# Side-chain changes in a nanobody designed against dihydroneopterin aldolase/epimerase

The target is a dihydroneopterin aldolase/epimerase domain-containing protein from Betaproteobacteria.

Target sequence: MIQNDCCGASTERLKMRTESYTGIELHALIGVFEWEREALRPLIFDIHLTAPVSLQLSRRKIAVQLTEWLKPCRYHLLEALAEYLAQCMLREWPCSRVVIGIEKPGALGDLARVGVQIARSV

Starting nanobody, numbered sequentially along the chain: QVQLQESGGGLVQPGGSLRLSCAASGFTSSDATFRWYRQAPGEEREFVAFIESKGGDPNYADSVKGRFTISRDNGKNTLYLQMNSLKPEDTAVYFCVALGRGRPPSWGQGTQVTVSS

This is the structural model for those sequences.
């Protein structure tokens, strides 16, 4: 908790930075019920990457890559999907840590959010 | 199960060069990616360099850009780090790390690099 953050002018920028990409809506096959297996369902992704400042990703590039990773997915549980995607991100990008949140929109209006959040590191 | 073994570390004067090697064995995926990390005493592990599975554009920490070069010989399953213009700040244990499909990261044992005048 206590930071020795003496960021003077001679301190080069930290080696790693956390970038956040939230609210990415994509569709995937997810869930255990028969009606969930009949069509792709909307999911909202929040992605937080701890990576070198030189990493050049954008919301668009992340959405495109997530779409490709989702094509073969037939998971029943959000947790399994989240684990798979976290490992994909750690493998394909020079990030040291990822936090991924996945939400099923509109499950109980605004009263509750149905989703998962996991963090994984190298 | 992937096993990684670093070599090539040693003692070198400031301004010198070293080439680190990381031999991978037990590797089963051509889409694996590799990276170098380092850790100085009392500090957290620090990202150094990353190379894609297809040998695309590498990525470097700002502190080593222009001085270090990561490369990969897929025919020998060997990862390299060429370190030029070494500084005392580069003193650390250097680790190679591999990430394959569906497996947790694999870390090597590390090789010590000491830059001292």
């Amino acid at each position: 908790m206590i930071q020795n953050d003496c960021c003077g002018a001679s301190t080069e920028r930290l080696k790693m930075r956390t970038e956040s990409y939230t609210g990415i809506e994509l569709h995937a096959l997810i869930g255990v019920f028969e009606w969930e297996r009949e069509a792709l369902r909307p999911l909202i992704f929040d992605i937080h990457l701890t990576a070198p400042v030189s990493l050049q990703l954008s919301r668009r590039k992340i959405a495109v890559q997530l779409t490709e990773w989702l094509k073969p997915c037939r998971y029943h549980l959000l947790e399994a999907l989240a684990e798979y995607l976290a490992q994909c991100m750690l493998r394909e990008w020079p990030c040291s840590r990822v936090v991924i949140g996945i939400e099923k929109p509109g499950a109980l209006g605004d009263l509750a959010r149905v989703g998962v959040q996991i963090a994984r590191s190298v | 199960q992937v096993q990684l073994q670093e070599s090539g570390g040693g003692l070198v004067q400031p301004g010198g060069s070293l080439r680190l090697s990381c031999a991978a064995s037990g590797f089963t995926s051509s889409d694996a990616t590799f990276r170098w990390y380092r850790q100085a005493p009392g500090e957290e592990r620090e990202f150094v360099a990353f190379i894609e599975s297809k040998g695309g554009d590498p990525n470097y920490a700002d502190s080593v850009k222009g001085r270090f070069t990561i490369s990969r010989d897929n025919g020998k399953n060997t990862l390299y780090l060429q370190m030029n213009s070494l500084k005392p700040e580069d003193t650390a244990v250097y680790f190679c790390v591999a990430l394959g499909r569906g497996r947790p990261p694999s870390w090597g044992q590390g090789t010590q690099v000491t830059v001292s005048s």

All structures described here, and all gains, losses and neutral effects, are computational estimates rather than measurements.

## CDR2 and the target's Leu90–Cys95 segment

The first variant, Phe50Asp with Gly102Tyr, shows far poorer predicted binding than the starting design. The binder's Phe50, in CDR2, rests against target Trp93 and Pro94, while Gly102 in CDR3 only grazes target Arg91. The variant yields no reliable pose. A carboxylate is probably a poor partner for these nonpolar rings, although the bulky tyrosine may share the blame. The starting design remains the current lead.

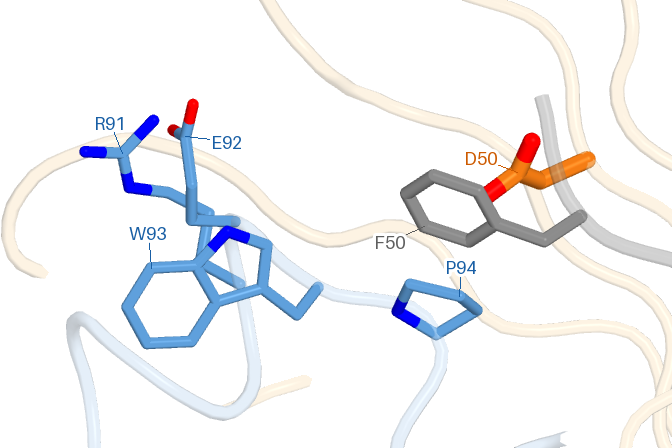
Phe50Asp beside target Arg91, Glu92, Trp93 and Pro94, with the old side chain in gray, the new one in orange and target residues in blue. Each close-up shows one of several predicted models, with close polar atoms joined by dashes; the discussion ignores those that don't recur across predictions.

Pro58Ile leaves predicted binding essentially unchanged. Neither residue at this CDR2 position keeps a steady contact with the target. Elsewhere, the binder's Arg101 comes close to the similarly charged target Arg91, with no evident net cost. The change is not retained.

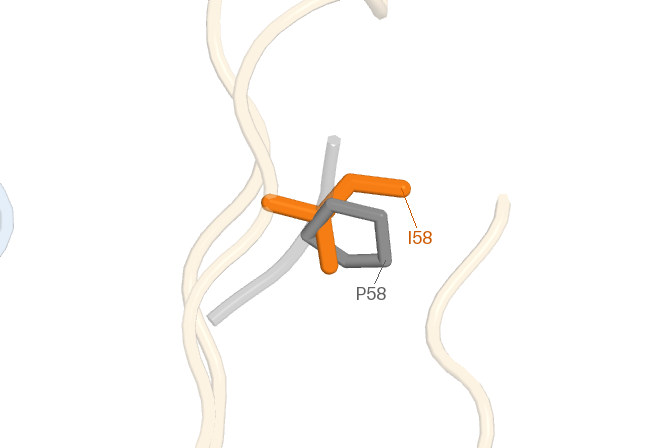
Pro58Ile, with no target residue near enough to be drawn.

With Asp31Asn and Phe50Arg, interaction with the target is predicted to be strongly disfavoured. Asp31 in CDR1 only skims target Arg91 and Glu92, so the lost packing of Phe50 on Trp93 and Pro94 is the likelier cause. No dependable pose emerges, and both changes are dropped.

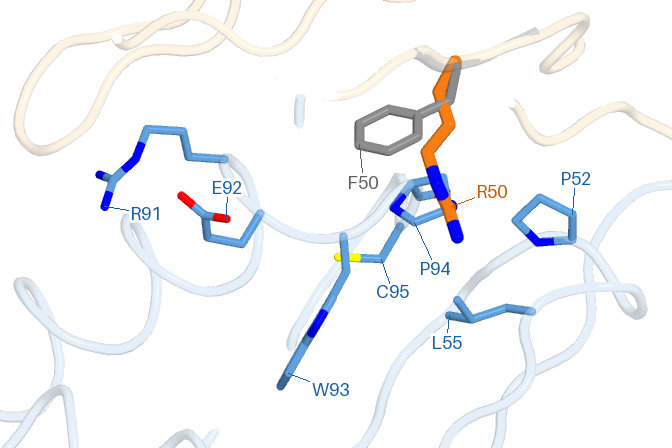
Phe50Arg laid onto the earlier design's pose, near target Arg91, Glu92, Trp93 and Pro94.

Modelling of Arg35Lys places it below the current lead. The binder's Arg35, in CDR1, hydrogen-bonds to the backbone of target Leu90, Trp93 and Cys95, where a helix gives way to a loop. With lysine, the binder cannot be placed with confidence. Since the charge is preserved, the loss probably reflects geometry: arginine's broad guanidinium group can reach several backbone carbonyls more readily than a single amine. Arginine stays.

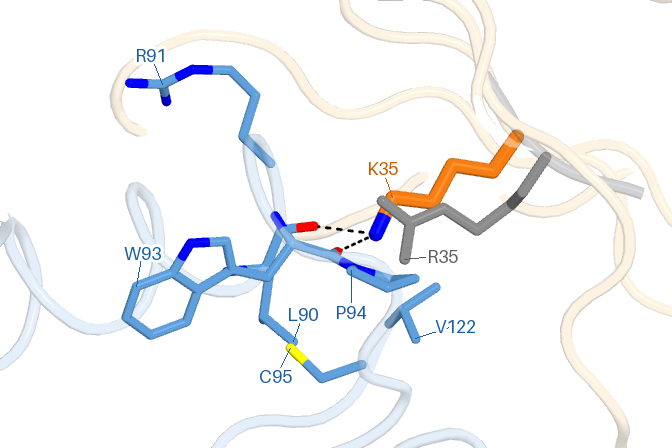
Arg35Lys among target Leu90, Trp93, Pro94 and Cys95.

Glu52Ser is expected to make a better binder than the current lead. Neither side chain at this CDR2 position engages the target steadily, and the only new feature is the approach of binder Arg101 to target Arg91, a pairing of like charges. Removing an acid from the loop that faces target Glu92 might help, but the contacts do not explain the gain. This variant becomes the current lead.

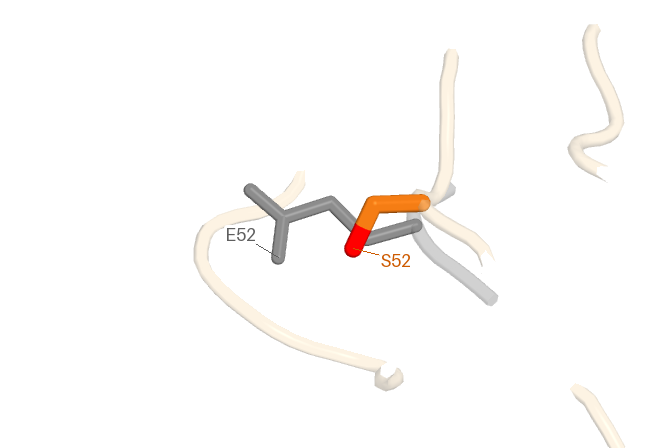
Glu52Ser, with no target residue close enough to appear.

## The loops around target Arg91

The variant combining Asp31Glu and Gly100Glu shows about the same predicted binding. Binder residue 31 shifts its faint contact from target Arg91 to Glu92, and residue 100 in CDR3 remains at the fringe of Arg91. Although a glutamate could pair with that arginine, neither forms a salt bridge. The lead is unchanged.

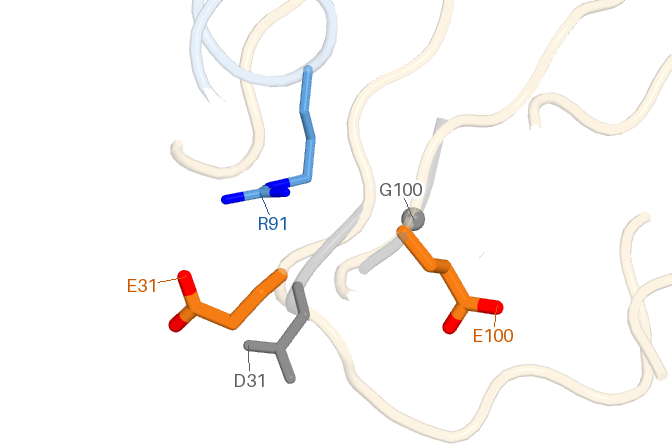
Asp31Glu and Gly100Glu near target Arg91.

Ser53Gly with Gly100Pro leaves modelled binding much as it was. The binder's CDR2 loses a glancing contact with target Glu92, proline brushes Arg91 just as glycine did, and binder Arg35 gains packing against target Pro94. Position 100 apparently tolerates a rigid residue, but neither change is kept.

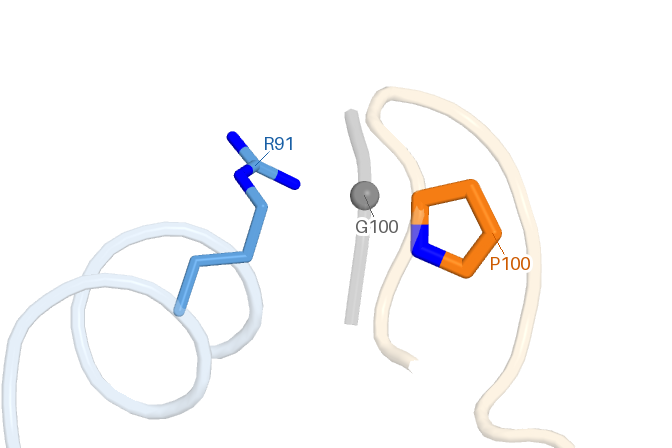
Gly100Pro beside target Arg91.

Under Thr33Ser and Arg101Lys, interaction with the target is predicted to be favoured. Like threonine, Ser33 in CDR1 packs against target Arg91 and hydrogen-bonds to its backbone. Lys101 in CDR3 preserves the packing on Arg91 without the close approach of like charges, which may ease repulsion even though lysine is also positive. Binder Ser53 gains a hydrogen bond to target Glu92, while framework Tyr37 loses one to target Ser96. The benefit cannot be assigned to either change alone, and both enter the current lead.

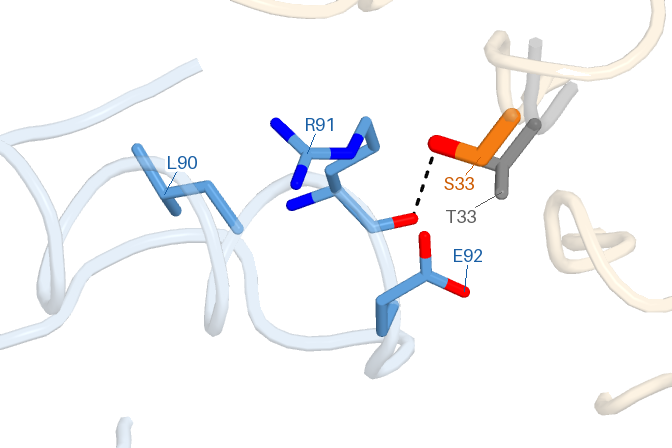
Thr33Ser beside target Leu90, Arg91 and Glu92.

Modelling of Phe50Val with Arg103His places the pair far below the current lead. The binder's Phe50 now lies against target Glu92 as well as Trp93 and Pro94, whereas Arg103 in CDR3 scarcely reaches target Gln87. The variant has no convincing pose. Valine is hydrophobic but probably too short to cover the same surface, though the histidine's part is not isolated. Both changes are discarded.

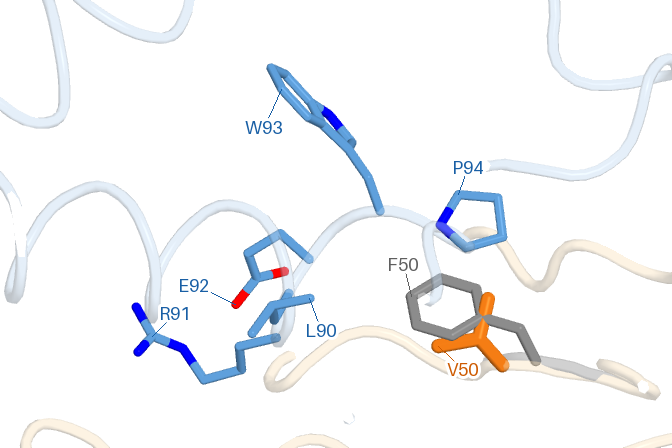
Phe50Val facing target Glu92, Trp93 and Pro94.

## From target Val122 to the binder's CDR1 and CDR2

Pro105Asn is predicted to give a better binder than the current lead. Both residues at this CDR3 position pack against Val122, the target's C-terminal residue. In the framework, Phe47 gains packing on target Val53 and Glu46 loses a salt bridge to target Lys15, while Asn59 in CDR2 loses its hydrogen bond to target Ser54. Releasing the proline's backbone constraint may let the binder settle differently, but these exchanges do not clearly account for the improvement. Asn105 is carried forward.

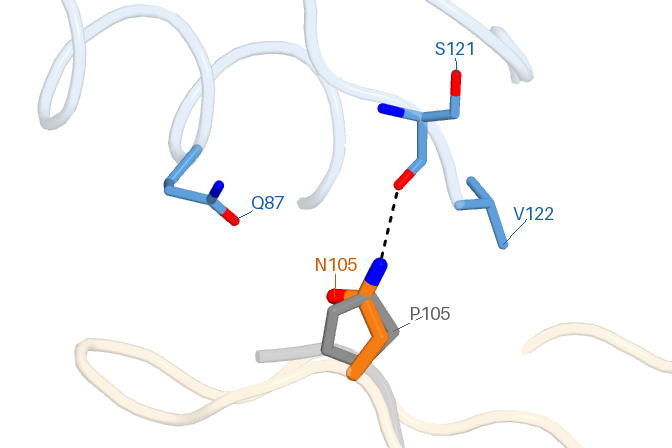
Pro105Asn near target Gln87, Ser121 and Val122.

The variant carrying Arg35Lys and Ser52Met shows much poorer predicted binding. In the lead, binder Arg35 adds packing on target Val122 to its backbone hydrogen bonds, and Ser52 lightly touches target Glu92. No trustworthy pose is found after the changes. Lysine was already harmful alone, and the larger methionine may add crowding. Neither is adopted.

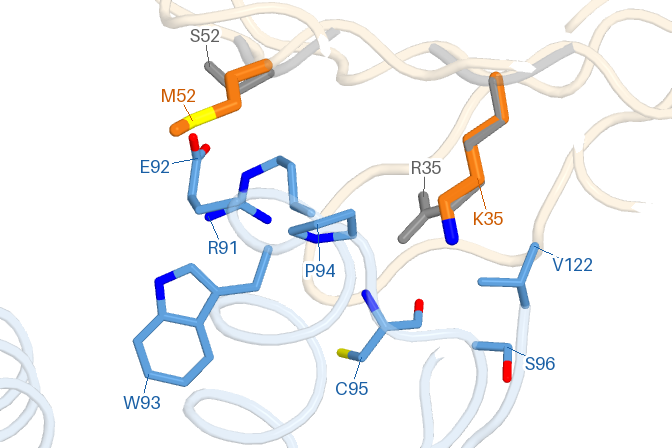
Arg35Lys and Ser52Met laid onto the earlier design's pose, near target Glu92, Trp93, Cys95 and Val122.

Ser29Phe with Gly100Ala strengthens predicted binding. Binder residue 29, in CDR1, has no lasting contact with the target before or after, and Ala100 only grazes target Arg91, as glycine did. The contacts offer no explanation, although either change could steady its own loop. Both join the current lead.

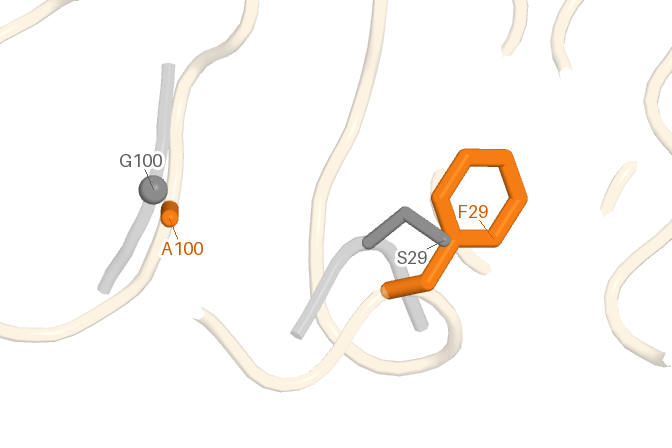
Gly100Ala and Ser29Phe, with no target residue within drawing range.

When Pro58Ile is introduced into this lead, interaction with the target is predicted to be largely unaffected. As before, neither residue holds a contact with the target, and proline is retained.

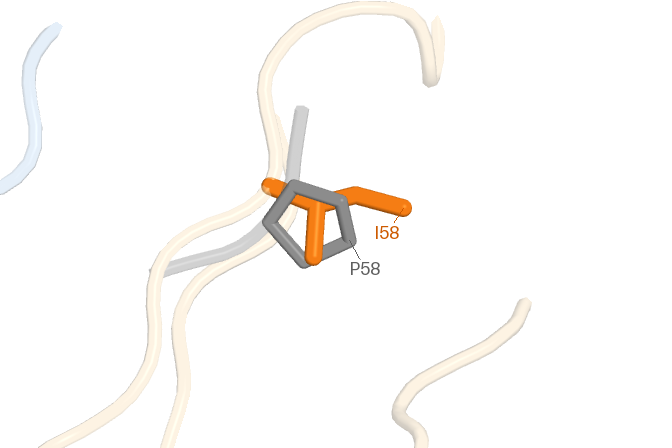
Pro58Ile in the current lead, with no target residue close enough to be shown.

## The face of the helix end and its margins

Modelling of Phe50Leu places it far below the current lead. Where the binder's phenylalanine packs against target Glu92, Trp93 and Pro94, leucine makes only glancing contacts from Leu90 to Trp93. New packing of framework Trp107 on target Val122 does not compensate. This single change shows that hydrophobicity alone is insufficient in the model, and suggests that the ring's size and flat shape matter. Phe50 stays.

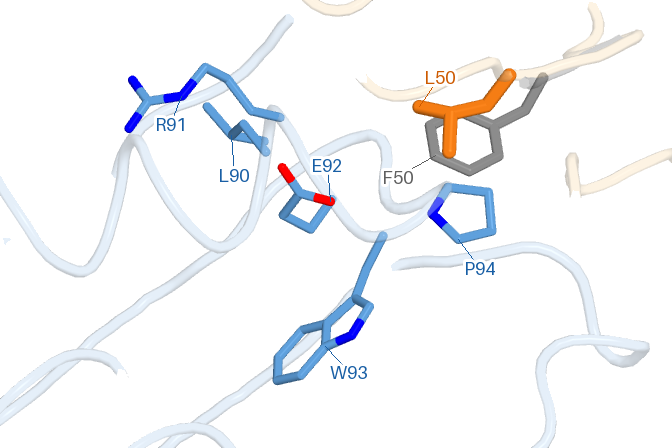
Phe50Leu beside target Leu90, Arg91, Glu92, Trp93 and Pro94.

Ser33Gln with Leu99Ala is expected to make a far poorer binder. In the lead, binder Ser33 hydrogen-bonds to the backbone of target Arg91, and Leu99 in CDR3 packs against target Leu90, Arg91 and Val122. The variant lacks a credible pose. Glutamine may be too long for the first site and alanine too small for the second, but their effects cannot be separated. Both are set aside.

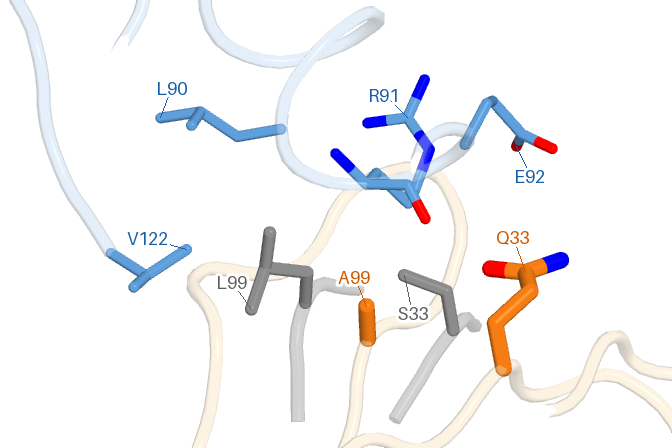
Ser33Gln and Leu99Ala near target Leu90, Arg91, Glu92 and Val122.

The Asp57Ser variant shows roughly unchanged predicted binding. This CDR2 position has no persistent contact with the target in either form, which may be why losing its charge matters little. The lead keeps aspartate.

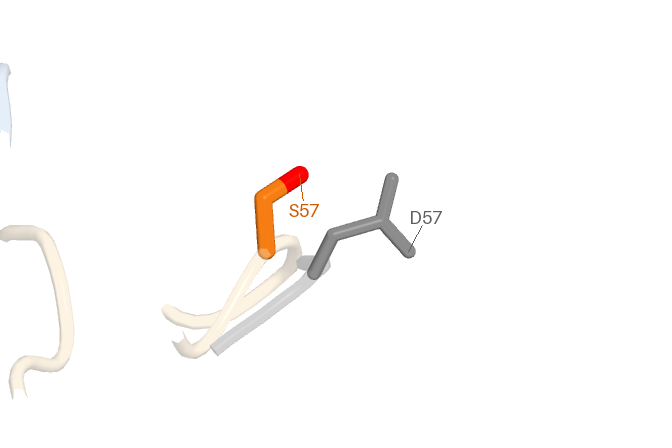
Asp57Ser, with no target residue near enough to be drawn.

Ala100Pro leaves computed binding at about the same level. Both residues sit at the edge of target Arg91, consistent with the earlier tolerance of proline at this binder position. Alanine remains.

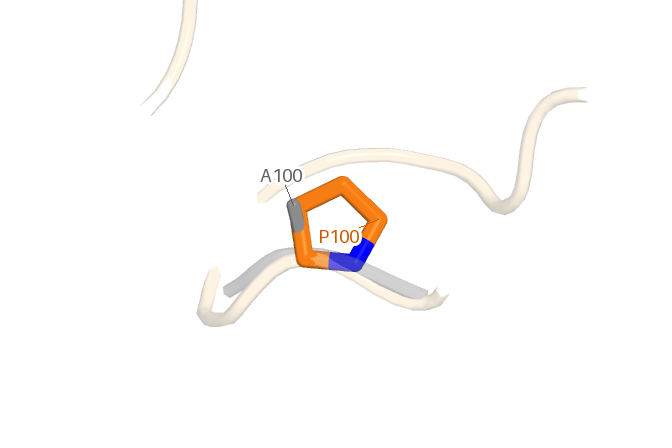
Ala100Pro, with no target residue close enough to appear.

With Ser33Ala and Phe50Ile, interaction with the target is predicted to be heavily disfavoured. The binder's Ala33 still packs against target Arg91, but it lacks a hydroxyl and the backbone hydrogen bond disappears. Ile50 keeps contact with target Pro94 while losing Glu92 and Trp93. The result with leucine suggests that losing the ring could suffice, so the hydrogen bond's own worth remains uncertain. Neither change is kept.

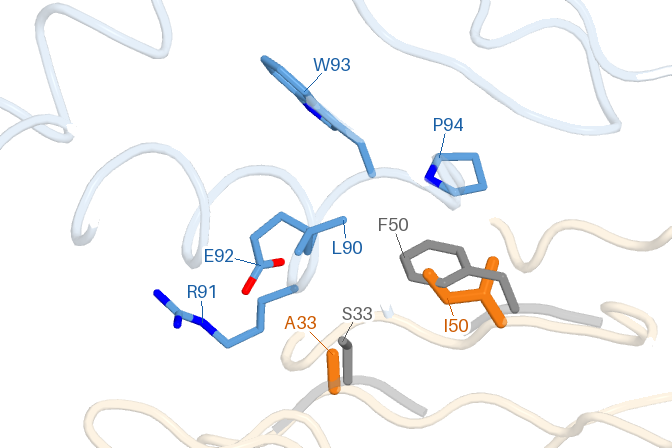
Phe50Ile and Ser33Ala facing target Arg91, Glu92, Trp93 and Pro94.

Modelling of Ser33Lys with Leu99Val places the variant far below the current lead, with no reliable pose. Lysine would bring a long, positive side chain up against target Arg91, where the binder's serine fitted closely. Valine may be too short to bridge target Leu90, Arg91 and Val122 as leucine does. Either could be responsible, and the lead stands.

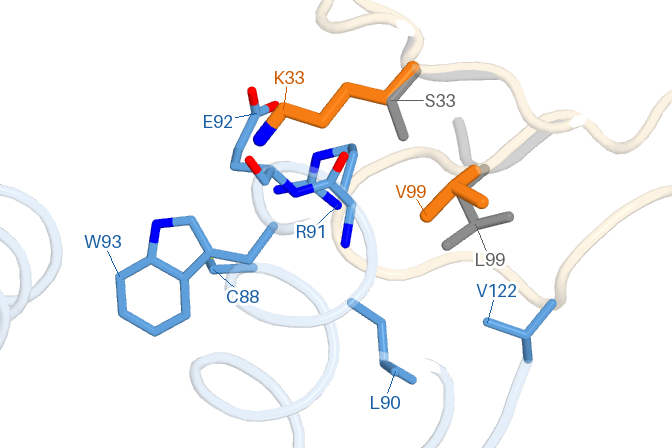
Ser33Lys and Leu99Val laid onto the earlier design's pose, near target Leu90, Arg91, Glu92 and Val122.

## The interface as a whole

The best design carries Ser29Phe, Thr33Ser, Glu52Ser, Gly100Ala, Arg101Lys and Pro105Asn. It has a confidently modelled interface and is predicted to bind far better than the starting nanobody.

Final sequence: QVQLQESGGGLVQPGGSLRLSCAASGFTFSDASFRWYRQAPGEEREFVAFISSKGGDPNYADSVKGRFTISRDNGKNTLYLQMNSLKPEDTAVYFCVALAKGRPNSWGQGTQVTVSS

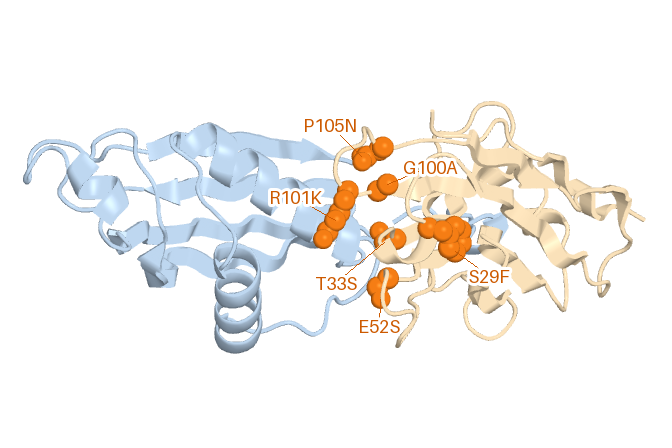
The final complex, with the target in pale blue, the binder in pale orange and side chains that differ from the start as orange spheres.

The predictions favour a binder that grips the target's helix end and following loop, from Leu90 to Cys95. The clearest preferences are for arginine at binder position 35, hydrogen-bonding to the backbone of Leu90, Trp93 and Cys95, and phenylalanine at 50, covering Glu92, Trp93 and Pro94. Paired changes also point, less firmly, to a small hydroxyl-bearing residue at 33 for the backbone of target Arg91, leucine at 99 against Leu90, Arg91 and Val122, and lysine at 101 alongside Arg91.

Around this core, binder Ser53 hydrogen-bonds to target Glu92, Phe47 packs on target Pro52 and Val53, and Asn59 on Val53 and Pro94. The models also prefer serine to glutamate at binder position 52 and asparagine to proline at 105, for reasons the contacts leave open, while positions 57, 58 and 100 tolerate the alternatives tried. They disfavour lysine at 35, aliphatic or charged residues at 50, and the combination of a long side chain at 33 with a shortened one at 99.